The starting design is a helical minibinder of 84 residues, and the model cannot place it reliably anywhere on its target, a PEP-CTERM protein-sorting domain-containing protein from Planctomycetota. All structures here are computed, and every effect on binding is a prediction drawn from them rather than a measurement.

Target sequence: MRAKQILQLSLITIFVFGSASAANTIVQTIYFGQDGIFNQFDCSTGTLNFIRIDITLNIYGGQFNYDNDSTSEASGNLQFGETAGVRDTSDVCLLESLNDYIFDDGNIYAYTSCNFVLSPDNGDGGTNYDSTPPDGAVLFGSDKSVTESGYIPDVFWTQGDKGFLGTGTYTILYSLMPWTDFTGQNVNQIQFSCTPPVSADGSITVIYDYDAIPEPAALSLLTAGIFVCCNKKKS

Starting binder: LPQPDMNDPDNMEEFLEDRIRILKKQVARSGVDDEELRQLLEELEDNFEKFQQAKEAGDERLIIQYQMRTANSILKVLRYIRRQ

Predicted starting complex, target first:
């Protein structure tokens, strides 16, 4: 083993004895499209410091077509994109009850926005869906990436098949939902469509941060290895 | 897939129904019970009904419009109860 391996052993030893200056982590990431199955934290590994969840939402493209269907000018701001939310299975509200602690409304948002002014619809007898100016417009979506993080309160660090602690797994359900928000003057009569819709992907990352419990046998072997390396030049 | 298929109205309906079911649990847990919330929930139910009517009629533009309005209504309710 080279100097790189000796440095790795020294780092592990520092973690086991050194304290809070170097924490161990277990990082698990799933990407949207995969089942959200995560390993529980096995308490035989160590003492858990925190659980963090990071959600990344990426959006791509999309075309939002909109048209003022009223006899008054419409103006304001438009947001067009996606939102992602997380939840547990339906009978144990692990992440559903934790939505209040992770995110402001339990969702992460990614969107393109613009200001608009749409002339009145002067078309007689028609409600034709026409996104051409001046009474219609088009917003092309921009590519966006957003990450939000939350910490799981320790009152939820529970054992069992629906908790975060144990030797099994748990499931995080997630969903993507289209999101549009009009604010301003006379916005309730705006008709709209998406052709194409926004595309989205992203990930959920669960991080366990913990202090390891030293194993006497493994610790003795690591100490003896460091001692031998310190007393003799490596060959 | 966790993302609903925007081009499959039956898939989108199932998705929205599930999200509304979850939202009703969140509303009940929040303990909020005022006139503003009732108005937001009525708007949500109206938008979802209009989505279902558009789906029955096969009106692709109205399907897209009301599935997005329904999604927005879900989030408006959620924001309201969290601010209380």
């Amino acid at each position: 083993m080279r100097a790189k391996q000796i440095l790795q052993l020294s780092l592990i030893t520092i973690f086991v004895f050194g304290s809070a200056s170097a924490a161990n982590t277990i990082v698990q990431t799933i990407y949207f499209g995969q089942d959200g199955i995560f390993n529980q934290f096995d308490c035989s590994t160590g003492t858990l410091n925190f659980i963090r969840i990071d959600i990344t939402l990426n959006i791509y493209g999309g075309q939002f077509n909109y048209d003022n269907d009223s006899t008054s000018e419409a103006s304001g701001n438009l947001q067009f994109g996606e939102t992602a939310g997380v939840r547990d299975t339906s009978d144990v509200c692990l992440l559903e009850s934790l939505n209040d602690y992770i995110f402001d409304d339990g969702n992460i948002y990614a969107y393109t926005s613009c200001n608009f002014v749409l002339s009145p619809d002067n078309g007689d007898g028609g409600t034709n869906y026409d996104s051409t100016p001046p009474d219609g417009a088009v917003l092309f979506g921009s590519d966006k990436s957003v990450t939000e993080s939350g910490y799981i309160p320790d009152v939820f660090w529970t054992q069992g098949d629906k908790g975060f602690l144990g030797t099994g797994t748990y499931t995080i359900l997630y969903s993507l939902m289209p999101w549009t928000d009009f604010t301003g003057q006379n916005v309730n009569q705006i008709q709209f469509s998406c052709t194409p819709p926004v595309s989205a992907d992203g990930s959920i990352t669960v991080i366990y941060d913990y202090d390891a419990i030293p194993e006497p046998a493994a610790l003795s072997l690591l100490t003896a290895g460091i001692f031998v390396c310190c007393n003799k030049k490596k060959s | 897939l966790p993302q609903p298929d925007m081009n499959d109205p039956d898939n989108m309906e199932e998705f929205l129904e599930d999200r509304i079911r979850i939202l009703k649990k969140q509303v009940a847990r929040s303990g909020v019970d005022d006139e503003e919330l009732r108005q937001l929930l009525e708007e949500l139910e109206d938008n979802f009904e209009k989505f279902q009517q558009a789906k029955e009629a096969g009106d692709e533009r109205l399907i897209i419009q009301y599935q997005m309005r329904t999604a927005n209504s879900i989030l408006k309710v959620l924001r309201y109860i969290r601010r209380q």

Each variant is compared with the baseline, the best design so far, and its replacements are carried forward only if it becomes the new baseline.

What happens with F15S in the binder's first helix and Q65I in its third? The variant comes out behind in the prediction. One replacement removes an aromatic ring and the other a polar amide, but neither design has a dependable pose, so contacts cannot explain the result.

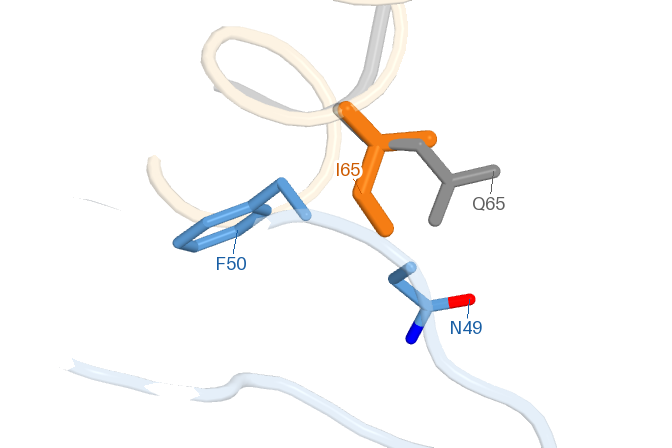
Q65I near target N49 and F50, with the old binder laid onto the new pose; in the close-ups the old side chain is gray, the new one orange and target residues blue. Each close-up shows one of several predicted models, with close polar atoms joined by dashes; the text counts only contacts that most of the models share.

How do R61L and R79K, both in the binder's third helix, fare? The prediction is essentially unchanged. Position 61 loses its positive charge and position 79 keeps it, while the binder's placement stays uncertain.

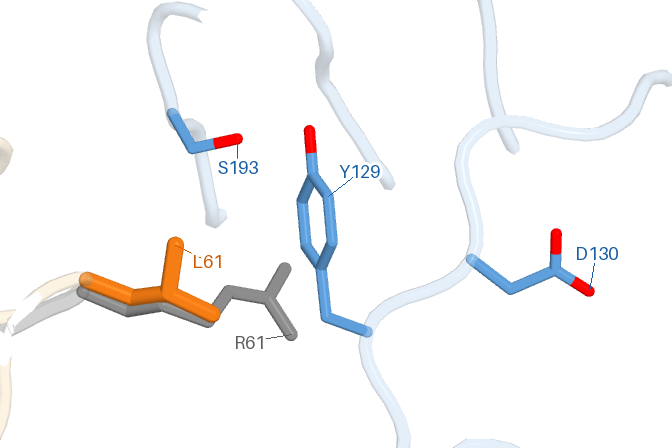
R61L with target Y129, D130 and S193.

What about Q65N and L75M in the same helix? By the model, this variant is less likely to bind. It shortens an amide side chain and trades a branched hydrophobic one for a flexible one. With no settled pose, the cause remains unknown.

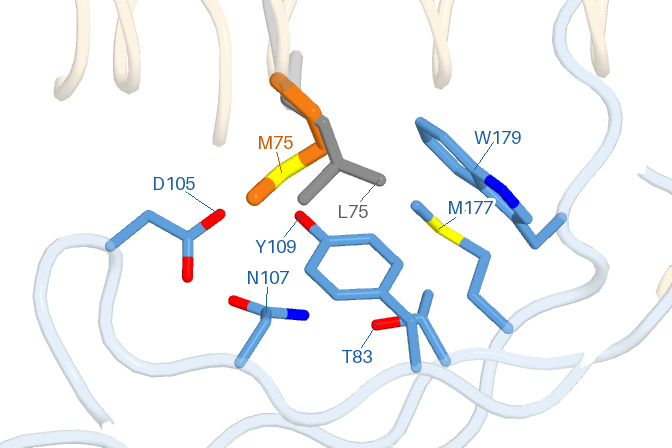
L75M with target residues including T83, M177 and W179.

What follows from D18E in the binder's first helix and I74L in its third? The pair falls behind in the prediction. Both replacements conserve chemical character, and again there is no trustworthy interface to interpret. The starting design is still the baseline.

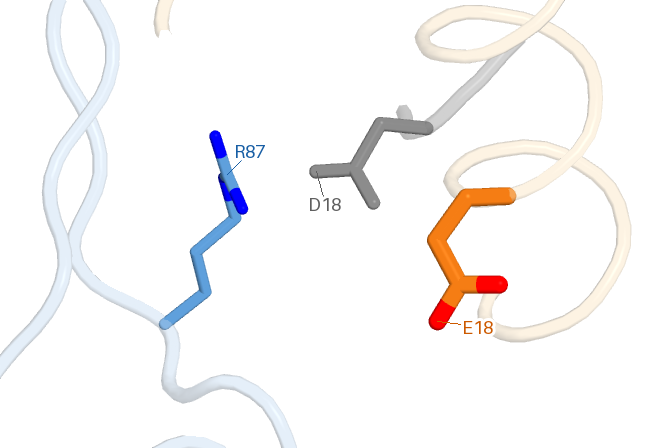
D18E with target R87.

How does the binder respond to Q26N in its first helix and N72A in its third? It is far more likely to bind, by the model, and becomes the baseline. A defined pose appears, with binder A72 against target W179 and binder N26 just brushing target E96. Alanine favors helices, and its methyl group may suit the tryptophan ring better than a polar amide does. The replacements arrive together, however, so neither can take the credit alone.

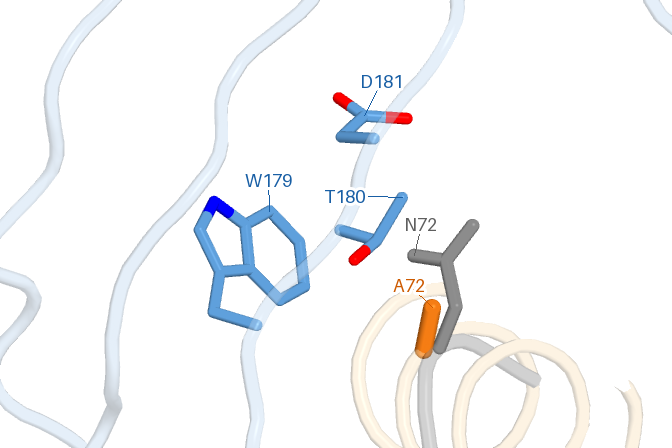
N72A with target W179, T180 and D181.

What is the effect of P2I in the binder's N-terminal loop, combined with R61Q and M68F in its third helix? The variant comes out far behind in the prediction. Binder R61 hydrogen-bonds to target Q191 and the backbone of F192, and lies against Y129 and S193. Glutamine keeps only the Y129 contact. Binder Q65 also loses target Q191, and binder Q3 loses its bond to the backbone of target L176.

The new I2 and F68 reach further, adding target L173 and W179 respectively, and binder R19 gains a bond to target S175. The lost hydrogen bonds plausibly outweigh these gains, though the rigid ring at 68 could also fit poorly.

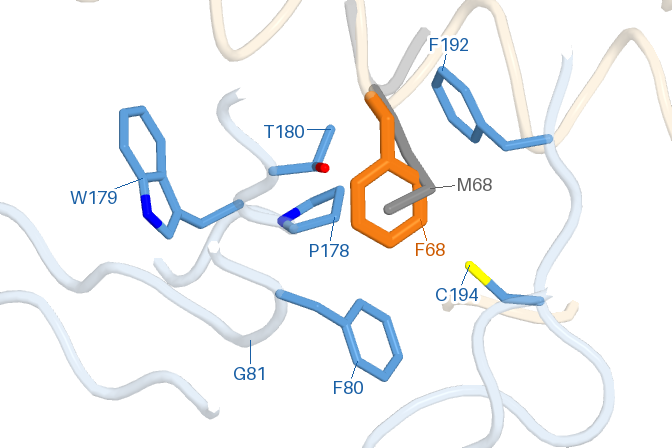
M68F with target residues including P178, W179, T180, F192 and C194.

Where do L1T, at the binder's tip, and F15L, in its first helix, leave the design? The model rates it less likely to bind. Binder F15 covers target S175 and M177, whereas the smaller leucine reaches only M177. Position 1 loses a faint contact with target G33, and binder Q3 and M6 let go of target L176 and P178. Binder R19 escapes the like charge of target R87 and bonds to N107, but apparently this does not offset the thinner coverage of the strand around target M177.

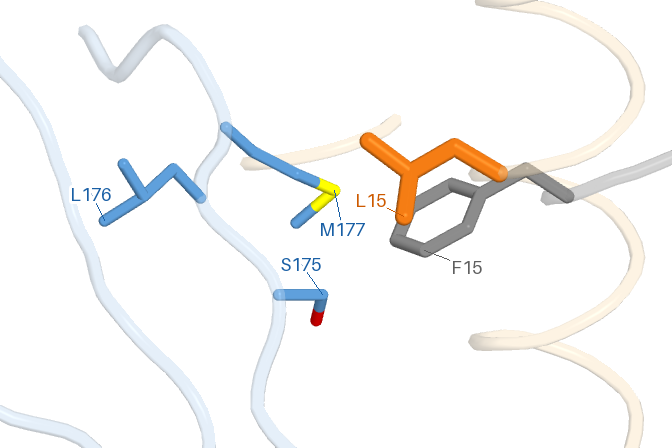
F15L with target S175, L176 and M177.

What does R21H alone do in the binder's first helix? It puts the variant behind in the prediction. Binder R21 forms a salt bridge with D91 in a target loop, while histidine, shorter and mostly uncharged, makes no lasting contact. Binder K25 loses its own bridge to D91, and binder Q3 and R69 lose bonds to the target backbone. This suggests that long, positive side chains help hold the helix by the acidic loop.

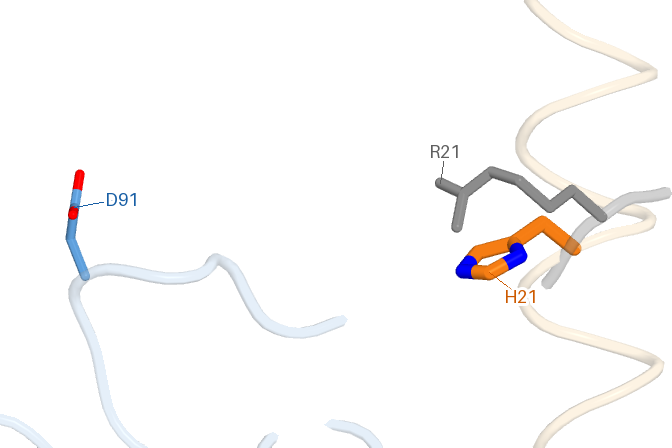
R21H with target D91.

And P2N, in the binder's N-terminal loop? This variant comes out ahead in the prediction and is the new baseline. Binder P2 rests against target Y174, whereas N2 bonds through its backbone to target D35, as binder L1 now does too. Unlike proline, asparagine has a backbone NH to donate and lets the chain bend more freely, which may help in this pose. Elsewhere, binder R19 bonds to target N107 and binder M68 meets target W179, while binder Q3 and M6 give up target L176 and P178.

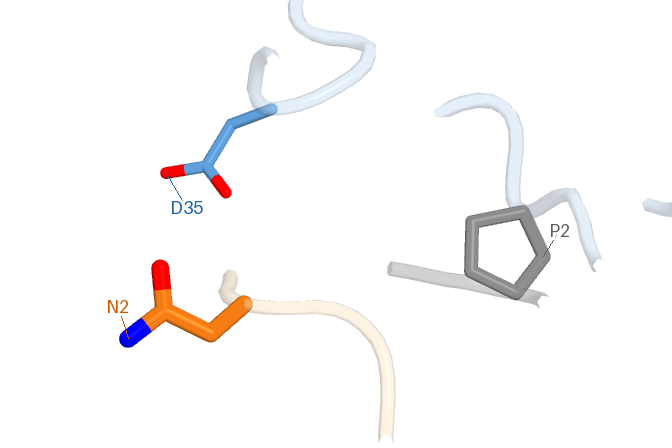
P2N with target D35, the old binder laid onto the new pose.

What comes of I64N, Q65E and Q67F together in the binder's third helix? By the model the variant is more likely to bind, and all three are carried forward. Binder I64 only grazes target C194, but N64 lies against S193 and C194 and hydrogen-bonds to the C194 backbone. Binder E65 keeps the contact and backbone bond with target F192 while losing Q191. Binder F67 settles against target P178, which glutamine scarcely reaches.

An amide suits exposed strand backbone, and an aromatic ring suits proline, so either could contribute. The pose also shifts: binder N2 now bonds to target Y174 and pairs backbone to backbone with L176, while binder L1 leaves target D35. The gain cannot be assigned to one replacement.

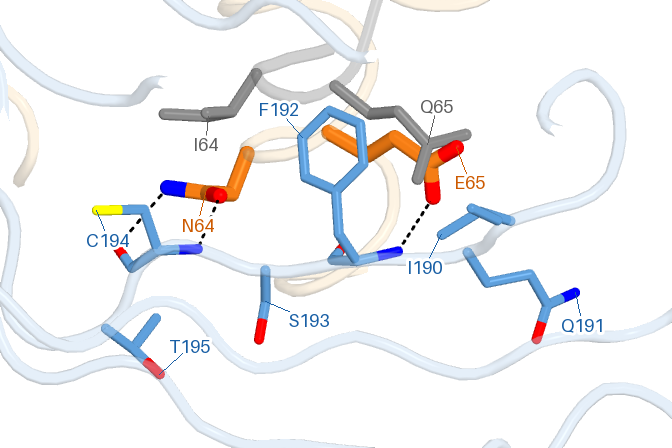
Q65E and I64N with the target strand from I190 to T195.

How does A71L, further along that helix, compare? The variant is much less likely to bind, by the model. Alanine and leucine both touch target M177 and P178, so the added bulk finds no new partner. Meanwhile, binder R19 and L75 lose target M177, and binder M6 loses target P197. New contacts from binder R61 to target S193 and from binder R79 to target D105 do not compensate. Alanine probably fills the available space already, and leucine wedges the surfaces apart.

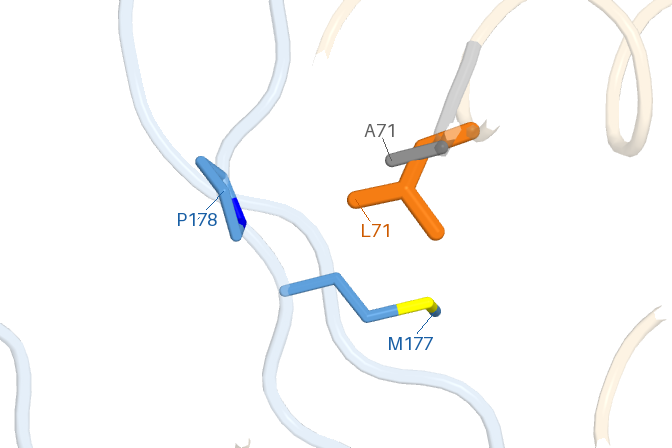
A71L with target M177 and P178.

What about L78F, also in the binder's third helix? It comes out about level in the prediction, and the baseline stays. Either side chain lies against target D105, and the only added contact is between binder A72 and target W179. There seems to be room for a ring, but an aspartate offers it little hydrophobic surface.

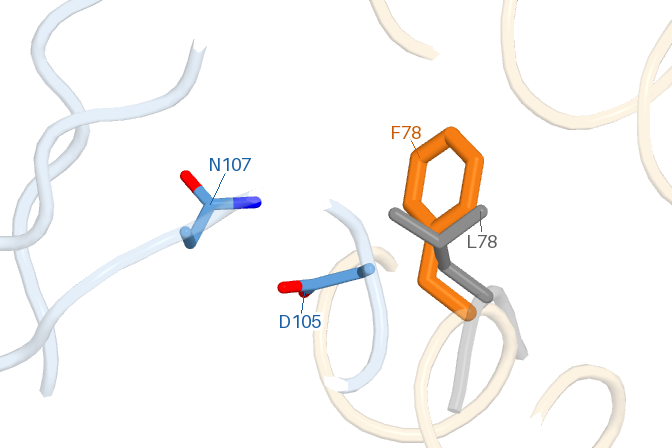
L78F with target D105 and N107.

What happens when that helix takes F67H and A72G? The prediction puts the variant behind. Binder H67 still meets target P178, with a smaller, more polar ring. Binder A72 only skims target W179 and T180 in the baseline, and glycine retains just the slight T180 contact. Binder N2 loses its hold on target Y174 and L176, although binder L1, Q3 and F15 pick up target D35, Y174 and S175 respectively. Poorer ring packing or glycine's tendency to loosen a helix could be responsible.

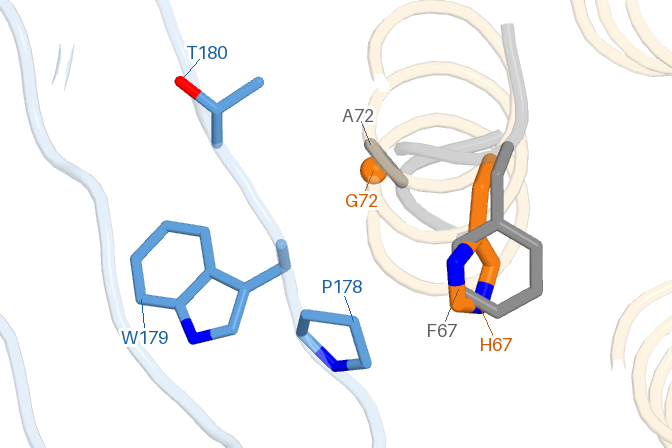
F67H and A72G with target P178, W179 and T180.

What does N2P, restoring the binder's original loop residue, do? The predicted likelihood of binding hardly moves, so N2 stays. Proline cannot make the side-chain hydrogen bond to target Y174, but it keeps the contact with that ring and the backbone pairing with L176. Binder R79 also gains a salt bridge with target D104. The earlier advantage of asparagine therefore seems to depend on the surrounding sequence and pose.

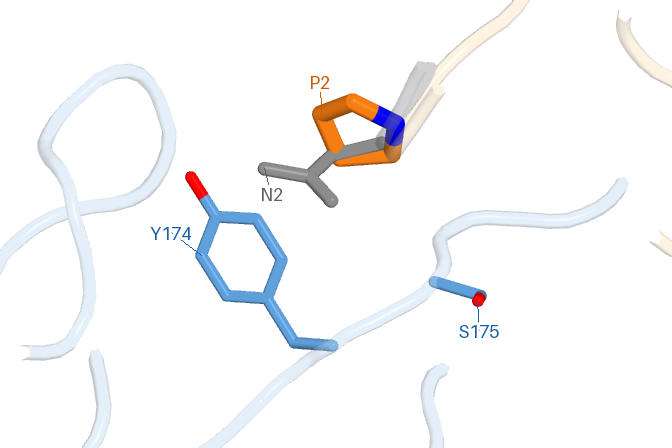
N2P with target Y174 and S175.

How do R29H in the binder's first helix and R79H and R83Q in its third turn out? The variant is about as likely to bind as the baseline, by the model, and is not kept. Binder H29 loses the bond to the backbone of target S90 and only brushes V92. Binder H79 has a hydrogen bond to target D105 in place of a salt bridge, and no bond to Y109. Binder Q83 gives up the bridge to target D104, while binder A72 gains contact with target W179. These arginines may be exposed enough that water competes for their interactions, making them cheap to lose.

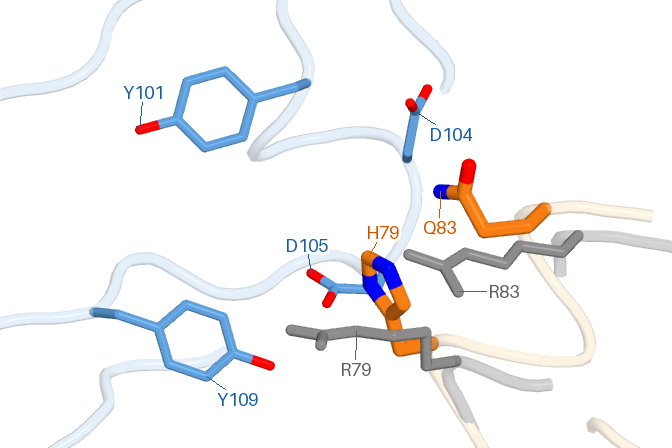
R79H and R83Q with target Y101, D104, D105 and Y109.

The best design overall carries P2N, Q26N, I64N, Q65E, Q67F and N72A. It comes out far ahead of the start in the prediction, with a confidently modelled interface.

Final binder: LNQPDMNDPDNMEEFLEDRIRILKKNVARSGVDDEELRQLLEELEDNFEKFQQAKEAGDERLINEYFMRTAASILKVLRYIRRQ

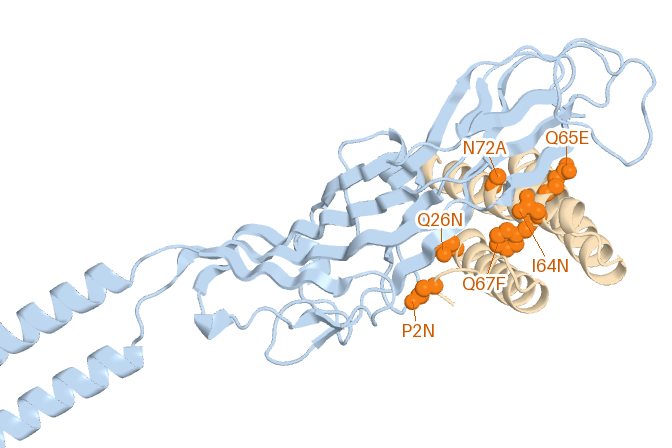
The whole final complex, with the target pale blue, the binder pale orange and the side chains that differ from the start as orange spheres.

The predictions favor a binder that closely covers the target strand from Y174 to W179. Binder F15, F67, M68 and L75 supply hydrophobic surface around target M177 and P178, and the binder's N-terminal loop meets target Y174 and L176 with either asparagine or proline at position 2. The clearest requirement is a small side chain at binder 71, where leucine carries a large predicted cost. Alanine is also the favored residue at binder 72, though it is never tested alone.

Along the target strand from I190 to C194, the predictions favor polar side chains that reach the backbone, as binder R61, N64, E65 and R69 do. Near target D91 they favor long, positive ones: binder K25 forms the final salt bridge, and R21 is better kept even though its own bridge is absent from the final pose. Binder positions 29, 78, 79 and 83 appear more tolerant.

The model argues against bulk at binder 71 and histidine at 21 and, less certainly because these changes come in groups, against smaller side chains at 15, 61 and 67, a ring at 68 and glycine at 72.